The target is a heavy-metal-associated domain-containing protein from an Acidimicrobiia bacterium.

Target sequence: MEATKTDGSDAARDNSELWFDVSGMTCGSCAAHIEKVLSEQAGVAEVAVDLAANRARVKLDTPGPVDRLTEAVEEIGYGLTPV

Starting minibinder: SIIMMFREWLDRIRGRIGERDFNRLFEEFSREVRERPEDADRIMHRYMSEAIAITHENKRRRAAAQ

The two are predicted to dock like this:
Amino acid sequence: MEATKTDGSDAARDNSELWFDVSGMTCGSCAAHIEKVLSEQAGVAEVAVDLAANRARVKLDTPGPVDRLTEAVEEIGYGLTPV
Amino acid sequence: SIIMMFREWLDRIRGRIGERDFNRLFEEFSREVRERPEDADRIMHRYMSEAIAITHENKRRRAAAQ
């Protein structure tokens, strides 16, 4: 468990990096499709999907709306919830 | 089984692809996996990609109808 409750002073990671819990991801093909879909979104520089941890990390070129990422992943049958 | 895993996933997007494409994709996937079980992972990836493409095409068509 890497995501602990913040106390308003948590800035250990850069603010262009977003972390998500992924629901419904049970196989390597799932991880690959989620990674591809996230990588295709405007402003996304890097994506790392961790099947074993049910987590995704998204690095943005510029800050952007999380809803777009969530919607894109939900369209292919998975859940994406900000950590 | 891989066939049931694919059906469960496909069912989650059934409303986005439609009944006709759901039935077609599942039938074709099942047949190909039975014919070439050693290729099951590659077949699953390909059919998932096709289903996703249909989802995106249907979304574009709905948006264009606005």
């Amino acid at each position: 468990m890497e995501a602990t409750k913040t106390d308003g002073s948590d800035a250990a990671r850069d603010n262009s990096e977003l972390w998500f819990d992924v629901s419904g991801m049970t196989c390597g093909s799932c991880a690959a499709h989620i990674e591809k879909v996230l990588s295709e979104q405007a402003g996304v520089a890097e994506v790392a999907v961790d099947l074993a941890a049910n987590r995704a990390r998204v690095k943005l070129d510029t800050p952007g709306p999380v809803d777009r990422l969530t919607e894109a992943v939900e369209e292919i049958g998975y859940g994406l919830t900000p950590v | 089984s891989i066939i049931m895993m694919f059906r469960e996933w496909l069912d989650r997007i059934r409303g986005r692809i439609g009944e006709r494409d759901f039935n077609r994709l599942f039938e074709e996937f099942s047949r190909e996996v039975r014919e070439r079980p050693e290729d099951a992972d590659r077949i699953m990836h390909r059919y998932m990609s096709e289903a996703i493409a249909i989802t995106h095409e249907n979304k574009r068509r709905r948006a264009a109808a606005q």

All structures and outcomes here come from computation, and no affinity has been measured.

The first mutant changes the binder's arginine 12 to asparagine and methionine 44 to phenylalanine. Arg12, on helix 1, hydrogen-bonds to the backbone of target loop residues Gly24 and Gly77, while Met44, on helix 3, rests against target Cys27. The prediction is a far worse binder, with no reliable placement. Asparagine may be too short to reach those loops, though the rigid phenylalanine could also contribute. The starting design remains the incumbent, the best so far.

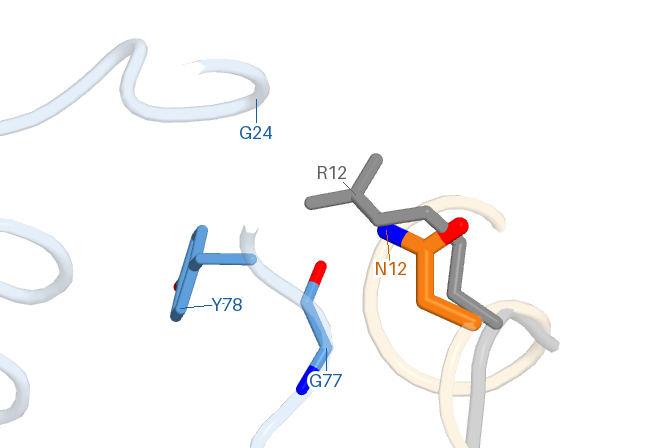
Arginine 12 to asparagine, overlaid on the incumbent's pose near target Gly24 and Gly77, with old side chains gray, new ones orange and target residues blue. In every panel, a dashed line is a polar contact in that particular model; only those that persist from model to model count as bonds in the text.

Next, on helix 3, aspartate 41 goes to glutamate and histidine 45 to asparagine. Asp41 grazes target Ser29, and His45 lies against target Ser29 and His33. With these mutations, the binder is expected to bind more strongly, and it becomes the incumbent. Glu41 still only brushes Ser29, but Asn45 hydrogen-bonds to His33. A compact polar partner plausibly suits that histidine, although the two mutations are not separated.

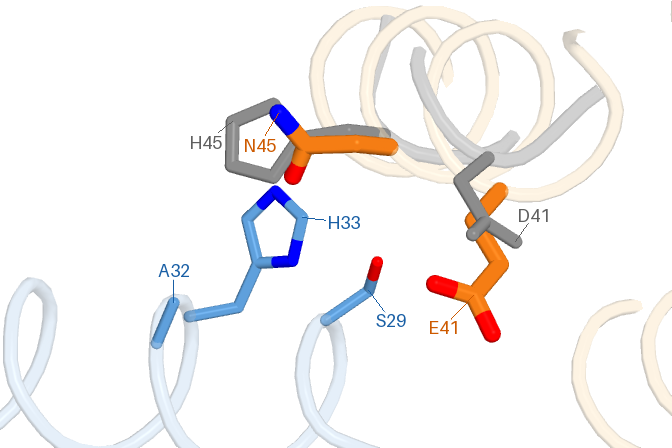
Histidine 45 to asparagine and aspartate 41 to glutamate, beside target Ser29 and His33.

Arginine 12 to glutamate is paired with arginine 16 to tyrosine. These helix 1 residues hold the target's glycine loops and lean on its Glu75, respectively. According to the prediction, this mutant binds far worse than the incumbent. It cannot be placed with confidence, perhaps because glutamate cannot donate hydrogen bonds to backbone carbonyls as arginine can.

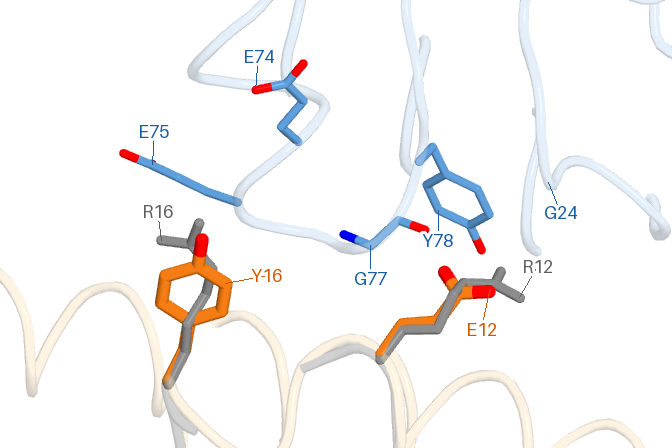
Arginine 12 to glutamate and arginine 16 to tyrosine, overlaid near target Gly24, Glu75 and Gly77.

Another mutant combines arginine 16 to tyrosine with histidine 56 to lysine. Arg16 contacts target Glu75, and His56, on helix 3, skims target Glu75 and Ile76. The computed verdict is a worse binder. Tyr16 keeps the Glu75 contact and Lys56 gains a salt bridge to target Glu40, so the contacts do not readily explain the loss. Since Tyr16 still permits docking here, Glu12 is the likelier cause of the previous collapse.

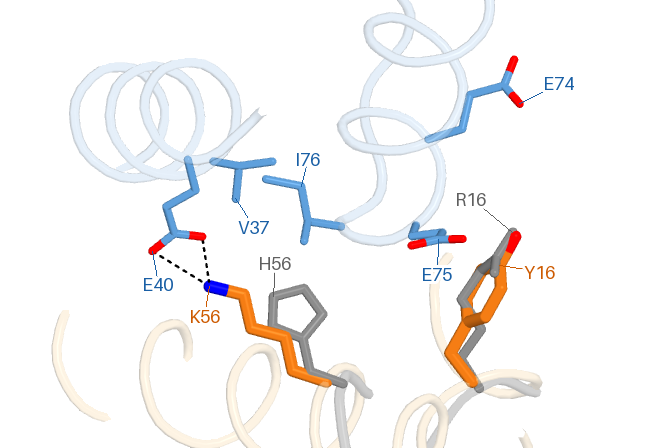
Arginine 16 to tyrosine and histidine 56 to lysine, with target Glu40, Glu75 and Ile76.

Arginine 16 to proline, asparagine 45 to aspartate and lysine 59 to valine come together. Arg16 touches target Glu75, Asn45 bonds to target His33, and Lys59, on helix 3, forms a salt bridge with Glu75. So altered, the binder is predicted to bind far less strongly. No dependable complex emerges. Proline may disrupt helix 1, and valine cannot supply the salt bridge.

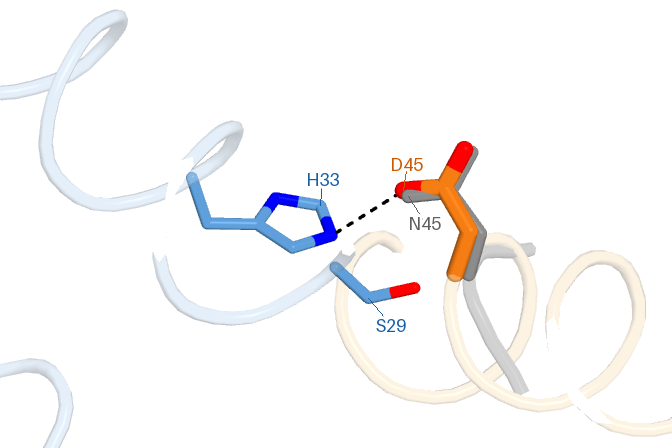
Asparagine 45 to aspartate, beside target Ser29 and His33.

Asparagine 45 to histidine restores the original residue opposite target His33, while threonine 55 to tyrosine enlarges a helix 3 residue at the edge of target Glu75. The model puts this mutant far below the incumbent and leaves its position uncertain. The starting design docks with His45, so suspicion falls on the bulk of Tyr55.

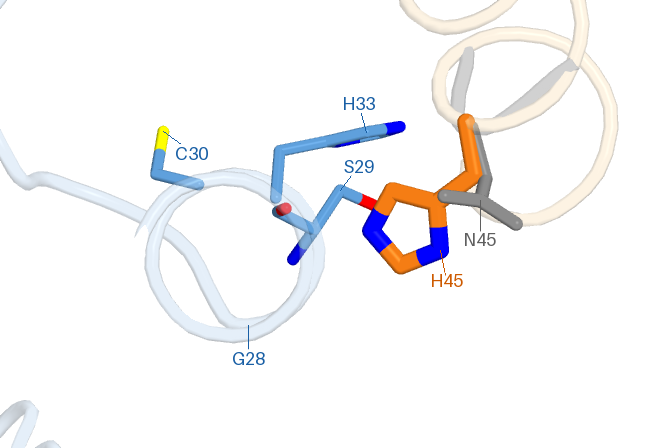
Asparagine 45 to histidine, overlaid near target Ser29 and His33.

The next mutant takes tryptophan 9 to glutamate, isoleucine 13 to methionine and asparagine 45 to arginine. On helix 1, Trp9 lies against target Tyr78 and hydrogen-bonds to it and to the backbone of target Ile76. Ile13 contacts Ile76, and Asn45 bonds to target His33. The forecast is a far worse binder, without a settled pose. Losing both tryptophan's ring and its hydrogen-bond donor is a plausible cause, though not an isolated one.

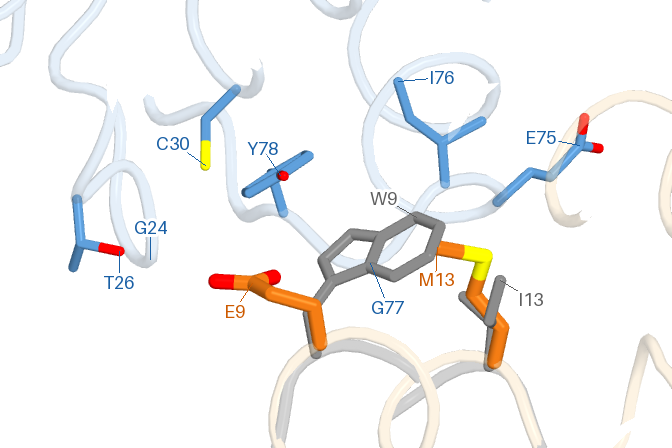
Tryptophan 9 to glutamate and isoleucine 13 to methionine, overlaid near target Ile76 and Tyr78.

Tryptophan 9 to phenylalanine, facing target Ile76 and Tyr78, accompanies isoleucine 52 to tryptophan, a helix 3 site nestled against target His33 and Ile76. Given these mutations, the binder is expected to bind far more weakly. Its docking is unresolved. Phenylalanine is aromatic but lacks the indole NH, and tryptophan may overfill the space at 52.

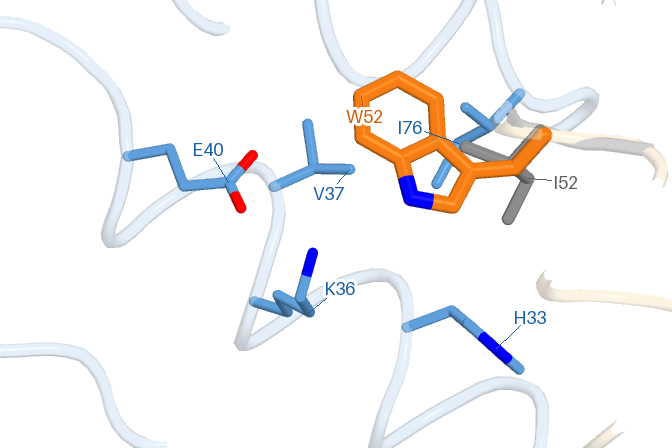
Isoleucine 52 to tryptophan, overlaid near target His33 and Ile76.

Arginine 12 to histidine, arginine 16 to proline and asparagine 45 to arginine alter the contacts with the target's glycine loops, Glu75 and His33, respectively. By the prediction, this mutant binds far worse than the incumbent, and no trustworthy arrangement appears. Histidine can donate a hydrogen bond but lacks arginine's reach, and a helical proline is an equally reasonable suspect.

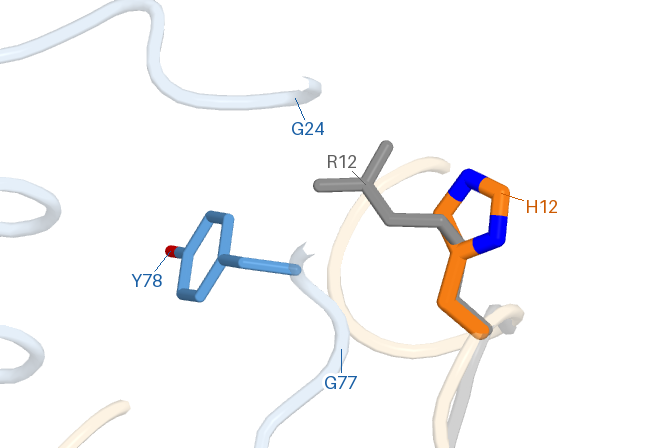
Arginine 12 to histidine, overlaid near target Gly24 and Gly77.

Arginine 12 to glutamate is now joined by isoleucine 52 to glutamine and lysine 59 to histidine. The old residues engage the target's glycine loops, its His33 and Ile76, and its Glu75, in that order. The computed result is a far worse binder that finds no firm placement. Backbone hydrogen bonds, hydrophobic packing and a salt bridge are all at risk, so blame cannot be assigned.

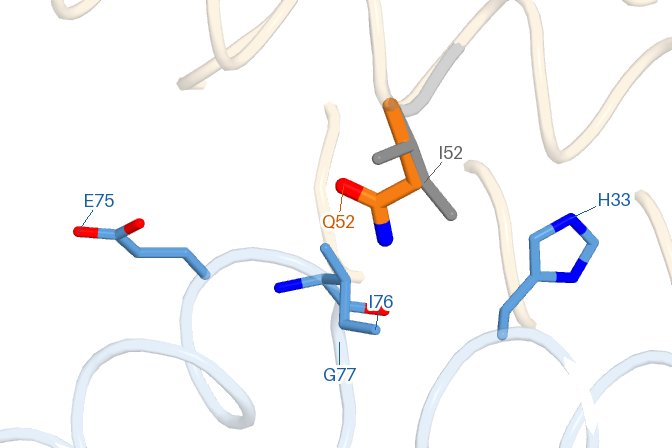
Isoleucine 52 to glutamine, overlaid near target His33 and Ile76.

Another mutant changes methionine 5 to glutamate, threonine 55 to isoleucine and lysine 59 to arginine. Met5, on helix 1, rests on target Thr26, Thr55 hardly reaches target Glu75, and Lys59 pairs with that glutamate. Mutated this way, the binder is predicted to bind far more strongly, and it becomes the incumbent. Glu5 hydrogen-bonds to Thr26, Ile55 settles against target Glu75 and Ile76, and Arg59 keeps the salt bridge. An acceptor for the threonine hydroxyl and added hydrophobic contact may both help, but the credit belongs to the set.

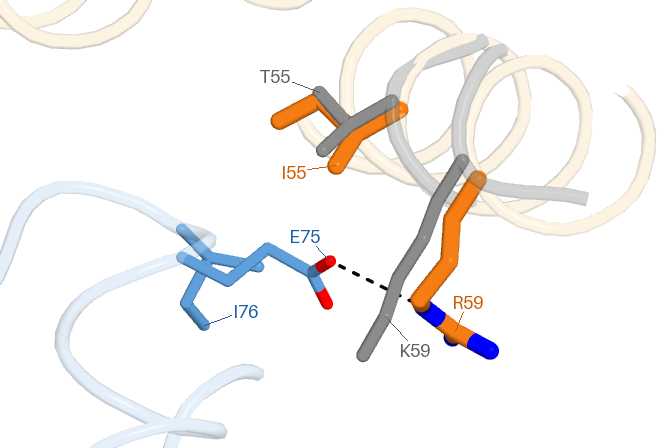
Threonine 55 to isoleucine and lysine 59 to arginine, against target Glu75 and Ile76.

Glutamate 41 to serine comes with histidine 56 to aspartate. In the new incumbent, Glu41 hydrogen-bonds to target Ser29, including its backbone, while His56 sits lightly by target Glu40, Glu75 and Ile76. The prediction has this mutant binding far worse. Ser41 scarcely meets Ser29, and Asp56 puts negative charge beside Glu75. Lost hydrogen bonds and repulsion probably combine.

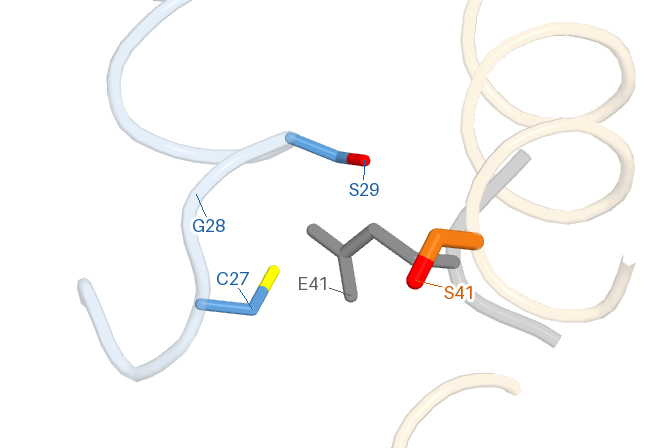
Glutamate 41 to serine, near target Cys27, Gly28 and Ser29.

Tryptophan 9 to phenylalanine returns, this time with isoleucine 52 to tyrosine. Trp9 engages target Ile76 and Tyr78, and Ile52 touches target His33 and Ile76. The modelled outcome is a far worse binder with no convincing pose. This echoes the pairing with Trp52, and again cannot distinguish the missing indole from crowding at 52.

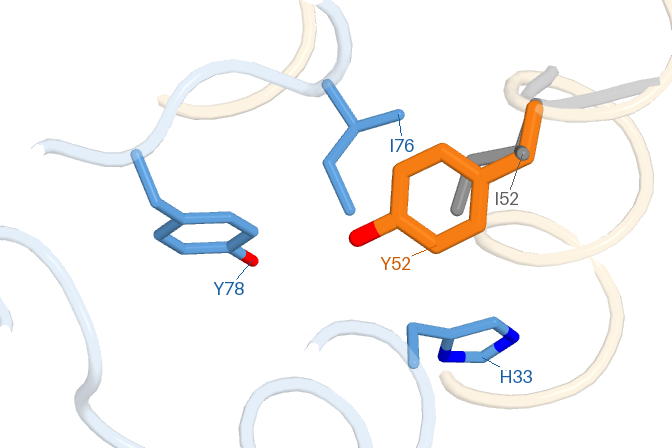
Isoleucine 52 to tyrosine, overlaid near target His33, Ile76 and Tyr78.

Glutamate 5 to lysine, arginine 12 to glutamate and isoleucine 55 to tyrosine replace the partners of target Thr26, the glycine loops, and Glu75 and Ile76, respectively. With these changes, the binder is expected to bind far less strongly. It has no reliable placement. Glu12 and Tyr55 each appear in earlier collapses, so little can be inferred about Lys5.

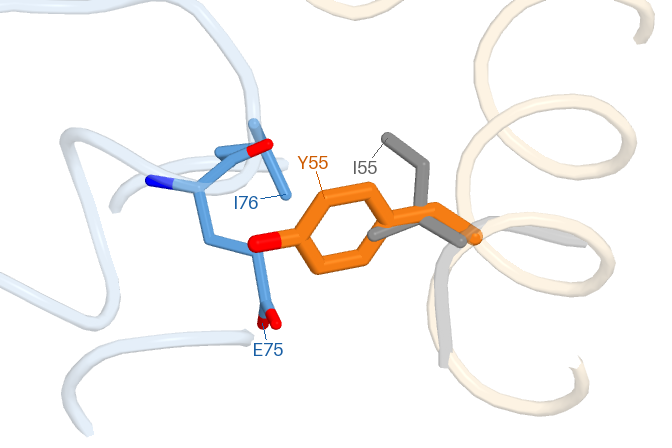
Isoleucine 55 to tyrosine, overlaid near target Glu75 and Ile76.

The next mutations are glutamate 8 to alanine, glutamate 41 to aspartate and asparagine 45 to aspartate. Glu8, on helix 1, has no consistent target contact, Glu41 bonds to target Ser29, and Asn45 now only grazes target Ser29 and His33. According to the prediction, this mutant binds about as well as the incumbent, which is retained. Ala8 stays out of contact and Asp41 loses the Ser29 bonds, but Asp45 hydrogen-bonds to both Ser29 and His33, possibly compensating.

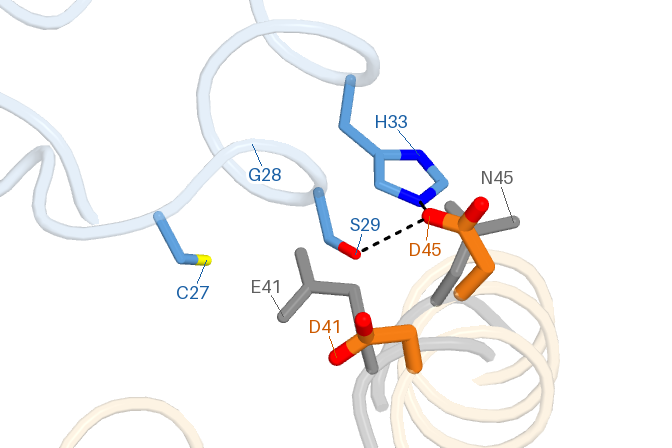
Asparagine 45 to aspartate and glutamate 41 to aspartate, beside target Ser29 and His33.

Glutamate 5 to methionine, tryptophan 9 to methionine and isoleucine 55 to asparagine change the residues meeting target Thr26, Ile76 and Tyr78, and Glu75 and Ile76, in turn. The forecast is a far worse binder, and docking is uncertain. Earlier designs accommodate Met5 and a small polar residue at 55, which points toward the loss of Trp9.

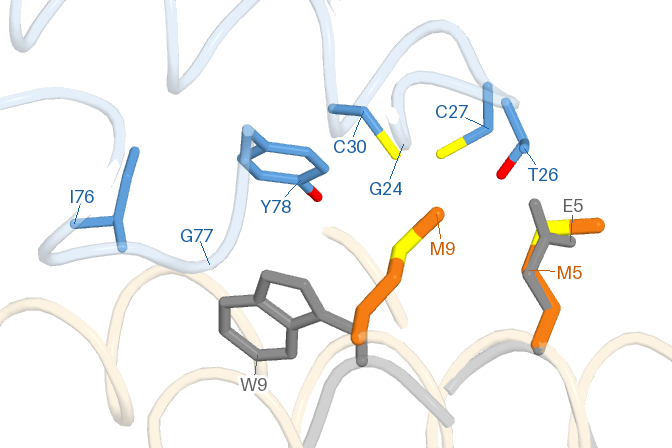
Tryptophan 9 to methionine and glutamate 5 to methionine, overlaid near target Thr26, Ile76 and Tyr78.

Methionine 44 to tryptophan is paired with arginine 59 to glutamine. Met44 lies against target Cys27, and Arg59 forms the salt bridge with target Glu75. So mutated, the binder is predicted to bind far more weakly, with no assured pose. Tryptophan may crowd the cysteine loop, and neutral glutamine gives up the charge pairing.

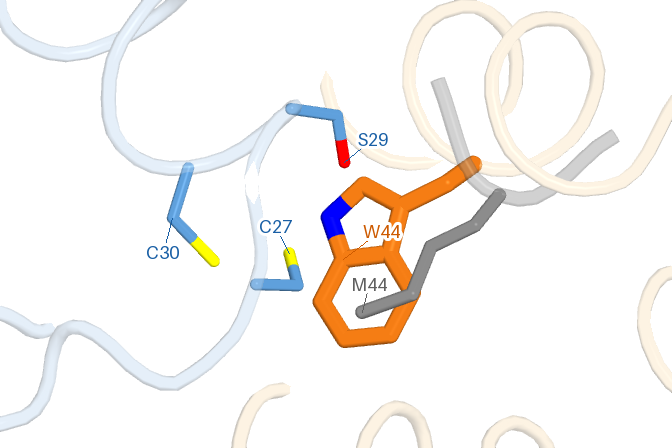
Methionine 44 to tryptophan, near target Cys27, Ser29 and Cys30.

The best design overall carries Glu5, Glu41, Asn45, Ile55 and Arg59. It has a confidently modelled interface and is predicted to bind far better than the start.

Final minibinder: SIIMEFREWLDRIRGRIGERDFNRLFEEFSREVRERPEDAERIMNRYMSEAIAIIHENRRRRAAAQ

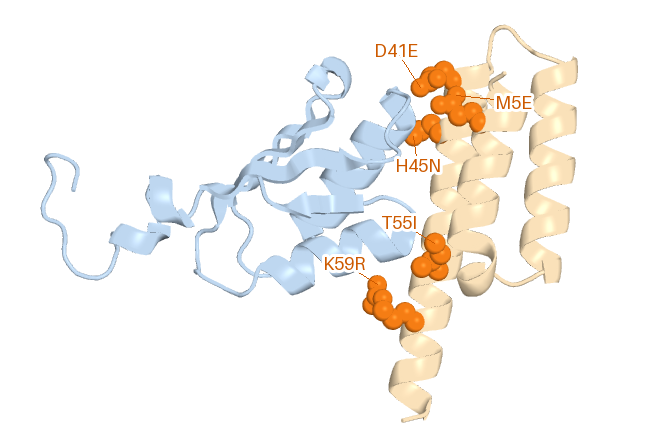
The final complex, with the target pale blue, the binder pale orange and side chains that differ from the start as orange spheres.

Because mutations always come in groups, individual preferences are inferences. On binder helix 1, the predictions favor Trp9 for packing and hydrogen bonding at target Ile76 and Tyr78, and Arg12 for reaching the backbone of target Gly24 and Gly77. Every mutant that replaces either loses its pose. Glu5 suits target Thr26, while Ile13 and Arg16 cover target Ile76 and Glu75.

On helix 3, they favor flexible methionines at 44 and 48 against the target's Cys27 to His33 stretch, and polar partners for its Ser29 and His33: glutamate at 41, asparagine or aspartate at 45, and serine at 49. Positions 48 and 49 are never varied. Isoleucines at 52 and 55 suit target Ile76, and a positive side chain at 59 suits target Glu75. The predictions argue against aromatic rings at 44, 52 and 55, proline at 16, arginine at 45, and an acid at 56 beside the target's Glu75.